User: I'd like to learn what makes an antibody Fv better against one target, the CRISPR-associated endonuclease Cas2 from Weissella soli. These are the two sequences.
Target, possibly one domain of the protein: MSKFFNISSEERTHMADKTKSYVLIYDITETKIRTKVSKTLVGFGGIRIQKSSFEFQVRESKFMQIFIAIEEMINDDDSVIGYQIIEVNRYRQANLQFPEAMDSIMVI
Starting Fv, HC then LC: VH: EVQLQQSGAELVRPGALVKLSCKASGFDITKRAMHWVKQRPEQGLEWIGWILAKIGYAIYDPRFRGKASITADTSSNTAYLQLSSLTSEDAAVYYCATGDHVLHDYLEYWGQGTTLTVSA VL: DIQMTQSPSSLFASLGGKVTITCKASQDIKKYLAWFQHKPGKGPRLLIHYASTLQPGIPSRFSGSGSGRDYSFSISNLEPEDIATYYCLQYNDGVTFGGGTKLEIK

Predicted complex (target, then binder):
Amino acid sequence: MSKFFNISSEERTHMADKTKSYVLIYDITETKIRTKVSKTLVGFGGIRIQKSSFEFQVRESKFMQIFIAIEEMINDDDSVIGYQIIEVNRYRQANLQFPEAMDSIMVI
Amino acid sequence: EVQLQQSGAELVRPGALVKLSCKASGFDITKRAMHWVKQRPEQGLEWIGWILAKIGYAIYDPRFRGKASITADTSSNTAYLQLSSLTSEDAAVYYCATGDHVLHDYLEYWGQGTTLTVSA
Amino acid sequence: DIQMTQSPSSLFASLGGKVTITCKASQDIKKYLAWFQHKPGKGPRLLIHYASTLQPGIPSRFSGSGSGRDYSFSISNLEPEDIATYYCLQYNDGVTFGGGTKLEIK
């Protein structure tokens, strides 16, 4: 866990909690768990971009809370991965829709 | 049964440092955000900050940066609030609080409070 | 940081009556607002979250409403045990309490 954030604990104590862009991707075998995870992510403002991936624009602290929550829901054989996106440039096929409010503040 | 048991009343001198504790029972603090709240009689409730105990990540209200330090010991299931350079303005009741879930910031469970007195 | 303005700071009301307390946020908090009851010698008690969702075990005479920046909390059919200080709390962006409302029955 010490390398989860590439900053010291003293720096974390004094940094502002900024809104950032994230992508969360998961590989969950059991359908019941997968459905519960996707509903949870939508409920916390995630925008589904693929069957098993969501985009967030949330405070860093909120994304960490979401990640911890998902990690507690899944089995040992499942995986969840989070990426912080420094610059969001979306390239999509023509028939893929994103919600109109995708650039709005997503809050839980 | 979820409980938050806070340390006893403290009487400290100005300029000193104090560390208050909040021991959780009935749940694992690594699965929650642990919050601290200050209550002065005429000032009401003030949110100090919180910690995600699993990763040691703490966030503070700007008014408490440099004053408060929130830590956790996961092996003892205990959160801590350290207050430094104490003044009469720090005399208050301090509460720890948490939610039913790591995503609940609306504070479902509260400790009994710890009274801090700062004597001249 | 989001500022919360809670009104009024104190209230006198009669048993069986109704009171309304308001909180105004400095920006849209998207219904991420909770209401608490606080009595001396006890920790605060959560009554309502997400503006209007009653916690389990809280009587329906407690209610909340609002959206955007403007939120209201009401207690109907006031009972003696309702004597307390009430706080709103926003949890949309960080956590901020309102200034509180002291309710007395006379």
Which part of the target does the Fv face, and what holds it there?

Reply: Nothing here was measured: the structures and every binding effect are computed predictions. Residues are numbered sequentially along each chain, so the numbers may differ from standard antibody schemes.

The site is mostly helical. Target Phe44, Met64, Ile66, Ile68 and Ala69 offer greasy surface, Glu60, Glu71, Glu72 and Asp17 bring negative charge, and Arg12, Arg59 and Lys62 bring positive charge. In the starting model, HC Leu103 sits among Phe44, Gln65, Ile66 and Ala69, while the backbone of HC Val102 hydrogen-bonds to Gln65. HC Lys31 pairs with Glu72, HC Lys54 with Glu71, HC Asp105 with Lys62, and LC Asp93 with Arg59.

User: Start with HC I55Y, in CDR-H2. What does Ile55 touch, and what does the mutation do?

Reply: Ile55 rests on target Phe4 and Met64. I55Y is predicted to be beneficial, so it enters the working design. Tyr55 now lies against Met64 and Ile68, and its backbone hydrogen-bonds to Arg12. A likely reason is that the larger aromatic ring covers more of the greasy surface.

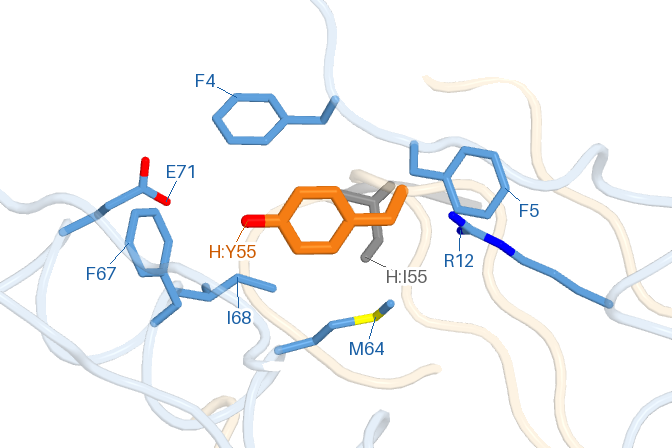
HC I55Y beside target Met64, Ile68 and Arg12, with the old side chain gray, the new one orange and the target's residues blue. The close-ups each come from a single predicted structure, whose polar contacts are dashed; the text counts only contacts that most of the models share.

User: Next is HC L103R, in CDR-H3. How does that trial go?

Reply: Leu103 nestles against target Phe44, Gln65, Ile66 and Ala69. Predicted affinity is much lower with Arg, and the working design keeps Leu103. The model finds no reliable placement for the variant, so new contacts can't be read. Charge brought into a mostly greasy pocket is the probable problem.

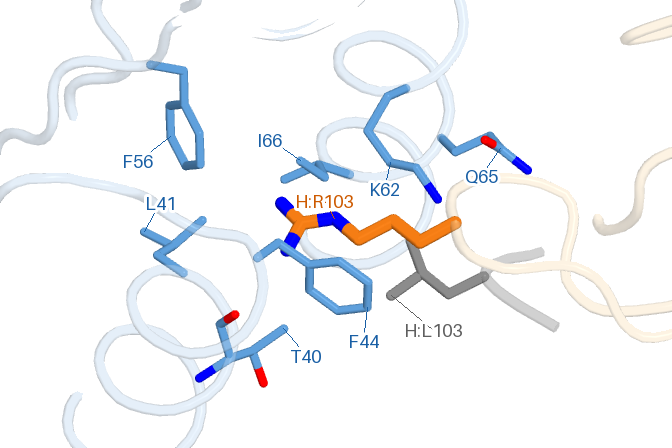
HC L103R laid onto the earlier design's pose, near target Phe44, Gln65 and Ile66.

User: Now three mutations together: HC W50L in CDR-H2, HC V102Y in CDR-H3 and LC D93A in CDR-L3.

Reply: Trp50 packs against target Ser61 and Gln65. Val102 touches Gln65, Ile68 and Ala69 and has its backbone hydrogen bond to Gln65, while LC Asp93 forms a salt bridge with Arg59. The triple variant is expected to be a far weaker binder and is dropped. Its pose is too uncertain to interpret. Losing the charge pair with Arg59 may contribute, but this trial can't divide the blame among the three.

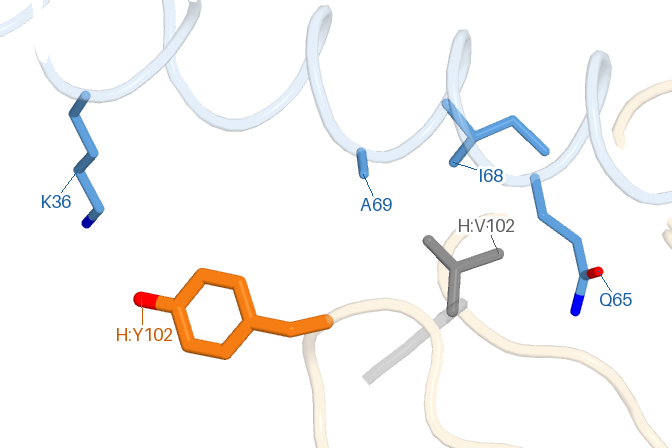
HC V102Y laid onto the earlier design's pose, near target Gln65, Ile68 and Ala69.

User: What about HC Y57R in CDR-H2, with HC V102L and LC D93R?

Reply: Tyr57 packs on target Arg12, Glu60, Ser61 and Met64 and hydrogen-bonds to Asp17 and Glu60. Val102 and LC Asp93 have the roles just described. This combination is predicted to be strongly deleterious, and the working design stands. Again the model can't place the interface with confidence. LC Arg93 would set positive charge against Arg59, a plausible cause, though the other two changes could matter as much.

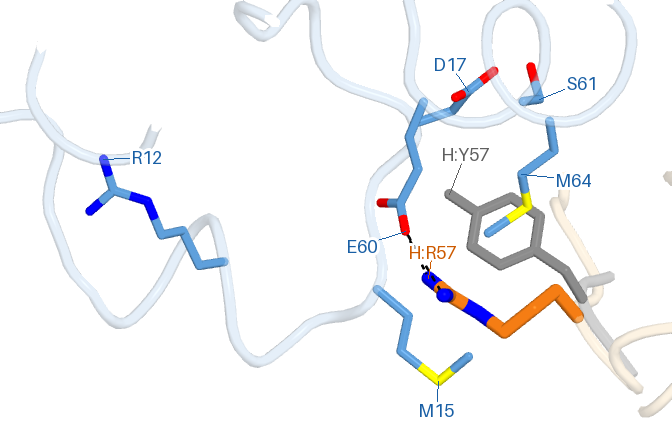
HC Y57R near target Arg12, Asp17, Glu60 and Met64.

User: Then HC Y55F and HC Y57F in CDR-H2, plus HC H101G in CDR-H3. Tyr and Phe differ only by a hydroxyl, so does it matter?

Reply: Tyr55 covers target Met64 and Ile68, Tyr57 makes the contacts listed above, and His101 leans on Ala69. Predicted affinity is lower, so none of the three is kept. Phe55 still packs on Met64 and Ile68 and adds Phe67, and Phe57 keeps Glu60, Ser61 and Met64. What disappears is Tyr57's pair of hydrogen bonds, to Asp17 and Glu60, while Gly101 has no steady contact. The missing hydroxyl at 57 is a reasonable suspect, but the mutations were not separated.

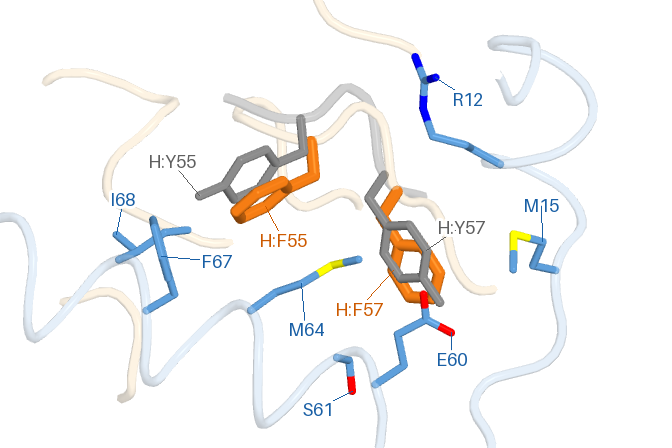
HC Y55F and Y57F near target Glu60, Ser61, Met64 and Ile68.

User: Next come four: HC K31N in CDR-H1, HC A53P and HC G56N in CDR-H2, and LC G94R in CDR-L3.

Reply: Lys31 packs on target Glu72 and forms a salt bridge with it. Gly56 only grazes Arg12, and Ala53 and LC Gly94 have no steady contact. Together the four are predicted to be beneficial, and all are carried forward. Asn31 swaps the salt bridge for a hydrogen bond to Glu72 and also reaches Ile68. Pro53 and Asn56 make no steady contact, and LC Arg94 sits near Arg59, a like charge that should not help by itself. The contacts don't show which mutation brings the gain.

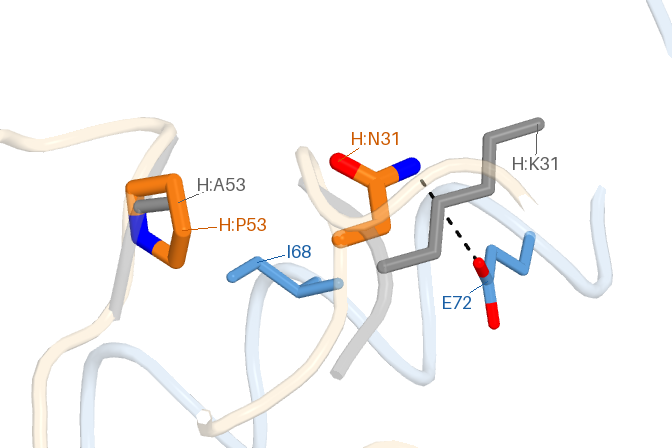
HC K31N and A53P near target Ile68 and Glu72.

User: HC R32P, also in CDR-H1, is next. What is Arg32 doing?

Reply: It forms a salt bridge with target Glu72. The Pro variant is expected to be a much weaker binder, so Arg32 stays in the working design. Pro32 has no steady contact, and neighboring Asn31 also loses its packing on Ile68. Pro cannot replace the positive charge facing Glu72, which probably explains much of the drop.

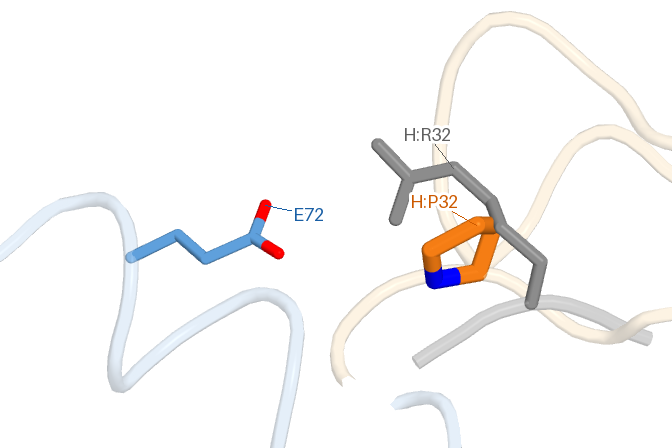
HC R32P beside target Glu72.

User: Now HC K54R, HC Y55W and HC Y57L, all in CDR-H2, with LC R94G.

Reply: Lys54 packs on target Ile68 and pairs with Glu71. Tyr55 covers Met64 and Ile68, Tyr57 hydrogen-bonds to Asp17 and Glu60, and LC Arg94 sits near Arg59. The set is predicted to be deleterious and is not adopted. Arg54 keeps both of Lys54's contacts, and Trp55 adds Phe67 to those of Tyr55. Leu57 still packs on Ser61 and Met64 but has no polar group for the two hydrogen bonds. That loss is the clearest candidate, though not an isolated one.

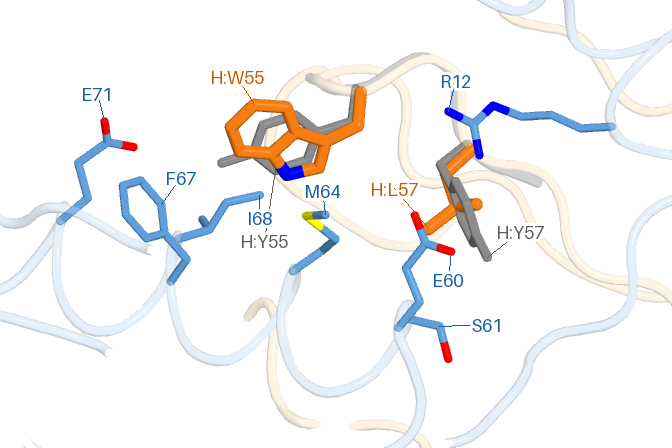
HC Y55W and Y57L near target Glu60, Ser61, Met64 and Phe67.

User: HC Y55H on its own tests that CDR-H2 position more cleanly. What happens?

Reply: Tyr55 starts out packed on target Met64 and Ile68. With His, predicted affinity is lower, so Tyr55 remains. His55 still packs on the same two residues, so the listed contacts don't account for the drop. A smaller, more polar ring may simply suit this greasy patch less well.

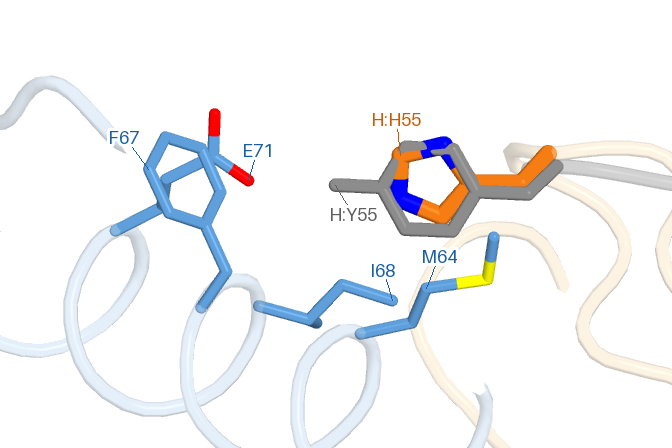
HC Y55H near target Met64 and Ile68.

User: Then HC D28S in CDR-H1, HC H101N in CDR-H3 and LC Y32R in CDR-L1.

Reply: Asp28 and LC Tyr32 have no steady target contact, and His101 only brushes Ala69 and Glu72. The trio is expected to be a stronger binder, and all three mutations join the working design. The new contacts are thin: Asn101 skims Ala69, LC Arg32 skims Gly43, and Ser28 touches nothing steadily. They don't explain the gain or show which change matters.

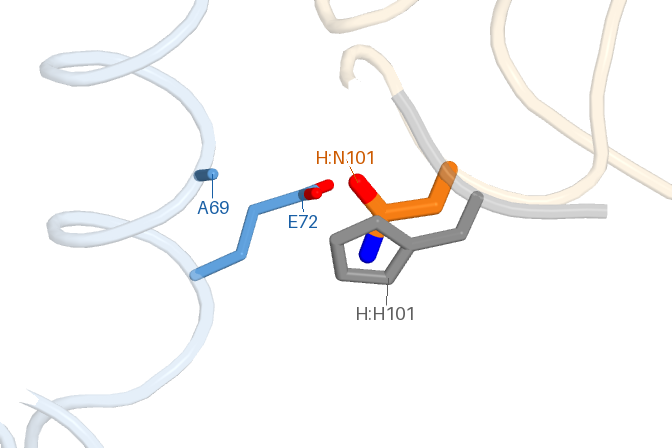
HC H101N near target Ala69 and Glu72.

User: What does HC I59P do, at the far end of CDR-H2?

Reply: Ile59 packs on target His14 and Asp17. The mutation is predicted to be neutral, so the working design is left unchanged. Pro59 still touches Asp17, and HC Leu52 picks up Ser61, while Tyr57 loses its hydrogen bond to Asp17. Small gains and losses may roughly cancel.

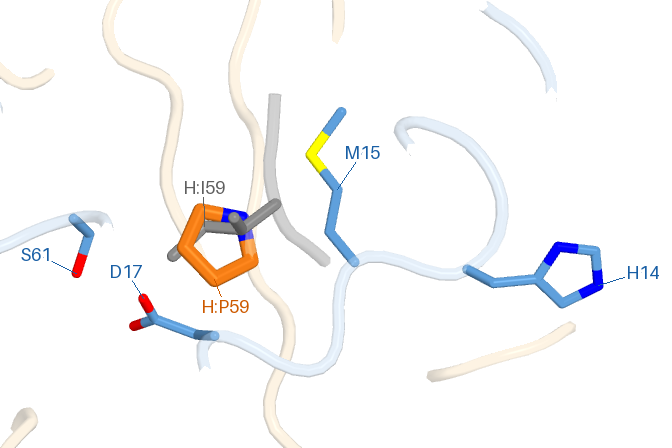
HC I59P near target His14, Asp17 and Ser61.

User: LC D93R comes back, this time alone. Does it matter without the other changes?

Reply: LC Asp93 is in its salt bridge with target Arg59. Alone, D93R is predicted to be strongly deleterious, and Asp93 stays. The model gives no dependable pose, but the likely reason is plain: an attractive charge pair becomes two positive charges facing each other. This single change is enough for a large predicted loss.

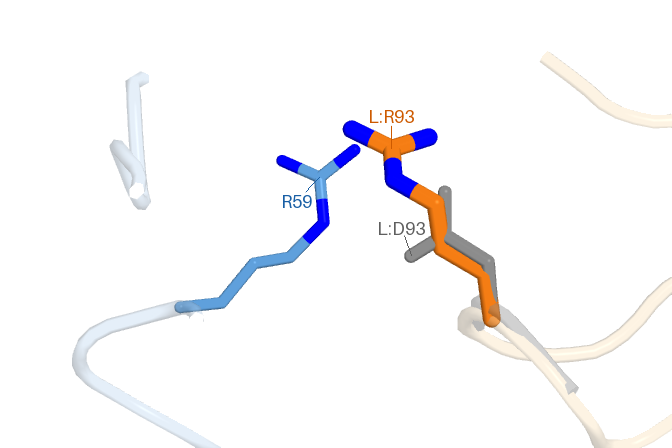
LC D93R laid onto the earlier design's pose, beside target Arg59.

User: Next, HC I59V in CDR-H2 with HC N101E and HC V102F in CDR-H3.

Reply: Ile59 touches target His14 and Asp17, Asn101 skims Ala69, and Val102 packs on Gln65, Ile68 and Ala69 with its backbone bonded to Gln65. Predicted affinity is much lower, and all three are rejected. No trustworthy pose emerges. Phe102 may be too bulky for the space Val fills, but the trial doesn't isolate it.

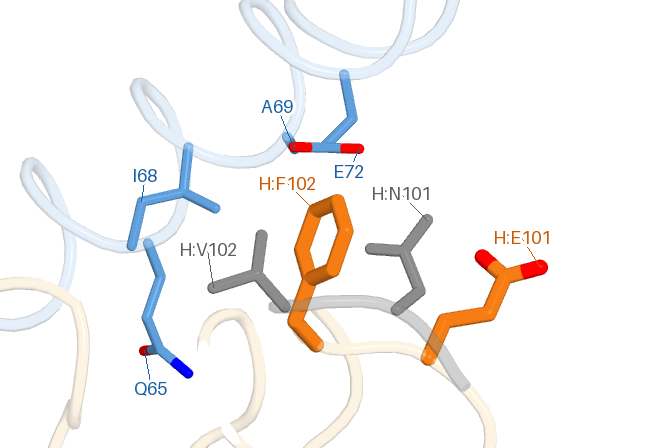
HC N101E and V102F near target Gln65, Ile68, Ala69 and Glu72.

User: And HC L52R and HC Y57F in CDR-H2, with HC L103M in CDR-H3?

Reply: Leu52 packs on target Met64 and Gln65, Tyr57 hydrogen-bonds to Asp17 and Glu60, and Leu103 fills its pocket by Phe44 and Ile66. The combination is expected to be a far weaker binder, so the working design holds. The whole pose shifts. Arg52 touches Gln65 and Ile68, Phe57 keeps packing but loses both hydrogen bonds, and Met103 gives up Ile66 and Ala69. Charge at 52 and the lost hydroxyl at 57 are both plausible causes.

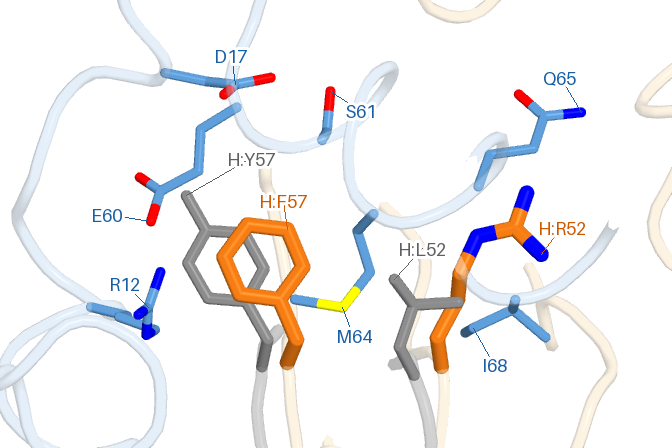
HC L52R and Y57F near target Asp17, Glu60, Met64 and Gln65.

User: Now HC W50H alone, in CDR-H2.

Reply: Trp50 packs on target Ser61 and Gln65. The switch to His is predicted to be beneficial, and His50 is carried forward. It barely reaches those two residues, yet Ile59 now packs on Ser61 and LC Arg32 on Phe44, while Tyr57 loses its hydrogen bond to Asp17. Perhaps the smaller ring lets neighbors settle closer, though the contacts only hint at that.

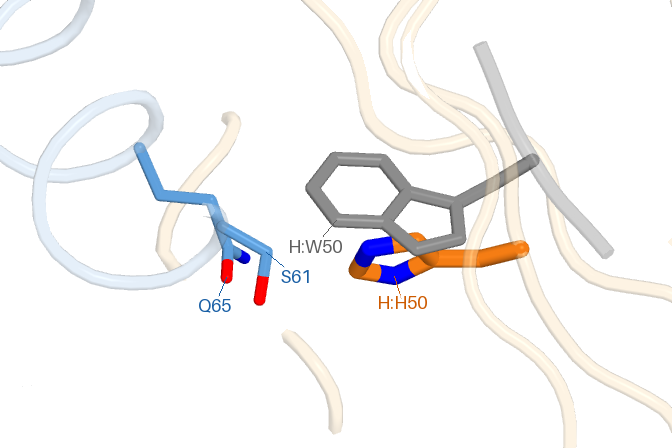
HC W50H near target Ser61 and Gln65.

User: Then HC N31S, HC I59Y and HC L103M, with LC R94E.

Reply: Asn31 packs on target Ile68 and Glu72 and hydrogen-bonds to Glu72. Ile59 touches Asp17 and Ser61, Leu103 fills its pocket, and LC Arg94 sits near Arg59. This set is predicted to be deleterious, and nothing is kept. Tyr59 gains hydrogen bonds to Asp17 and Arg59, LC Glu94 gains one to Ser61, and Met103 matches Leu103's contacts. But Ser31 only grazes Glu72, and as the pose shifts LC Arg32 loses Gly43 and Phe44. Those losses may outweigh the gains, with no single mutation to blame.

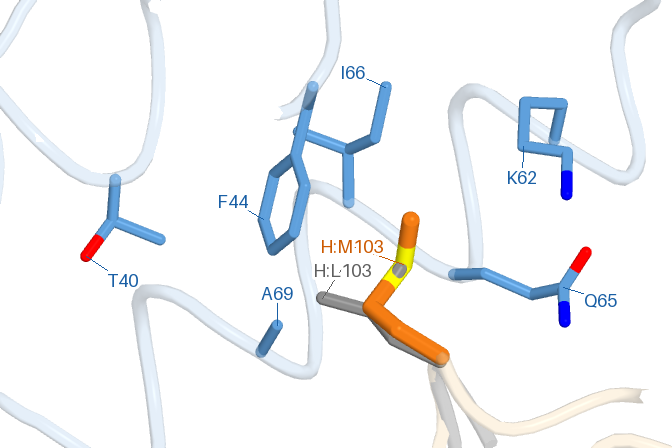
HC L103M near target Phe44, Gln65, Ile66 and Ala69.

User: Which design ends up best overall?

Reply: The one carrying HC W50H on top of the earlier accepted mutations. It is predicted to bind far better than the start, with a confident modelled interface.
Best design, HC then LC: VH: EVQLQQSGAELVRPGALVKLSCKASGFSITNRAMHWVKQRPEQGLEWIGHILPKYNYAIYDPRFRGKASITADTSSNTAYLQLSSLTSEDAAVYYCATGDNVLHDYLEYWGQGTTLTVSA VL: DIQMTQSPSSLFASLGGKVTITCKASQDIKKRLAWFQHKPGKGPRLLIHYASTLQPGIPSRFSGSGSGRDYSFSISNLEPEDIATYYCLQYNDRVTFGGGTKLEIK

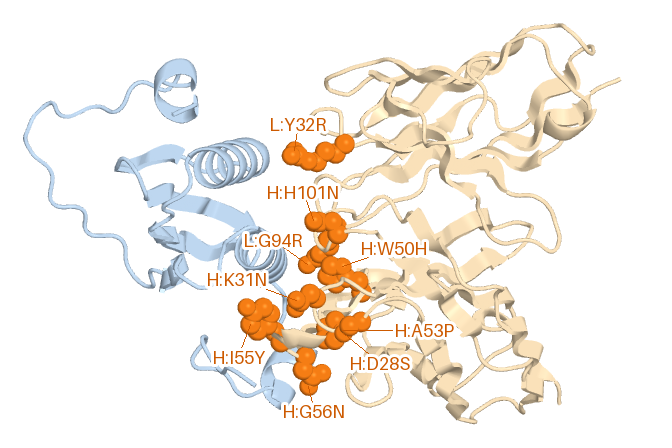
The whole final complex, target pale blue and binder pale orange, with side chains that differ from the start as orange spheres.

User: So what does this target want from a binder?

Reply: The predictions favor matching its mix of greasy and charged surface. At HC 103, they favor a greasy side chain: Arg alone costs a great deal, while Met was tried only in losing combinations. At HC 102, compact Val looks best, since every set with Leu, Tyr or Phe there fell sharply, though none was tested alone.

At HC 55, Tyr beats both Ile and His in single changes; Phe and Trp lost only in company. At HC 57, keep Tyr, which both packs and hydrogen-bonds to Glu60; Phe, Leu and Arg all appeared in weaker sets, never alone.

Charge should be complementary. Keep HC Arg32 facing Glu72 and LC Asp93 facing Arg59, because R32P and D93R each cause a large predicted loss alone. HC Lys54 with Glu71 and HC Asp105 with Lys62 follow the same logic but are less tested.

HC 50 favors His over Trp, and HC 59 tolerates Pro. HC Asn31, HC Asn56 and LC Arg32 all contact the target in the final model, but they arrived in groups, so their individual worth is open. So is that of LC Arg94, which sits near a like charge. Above all, avoid putting charge into the greasy pocket or positive charge against Arg59.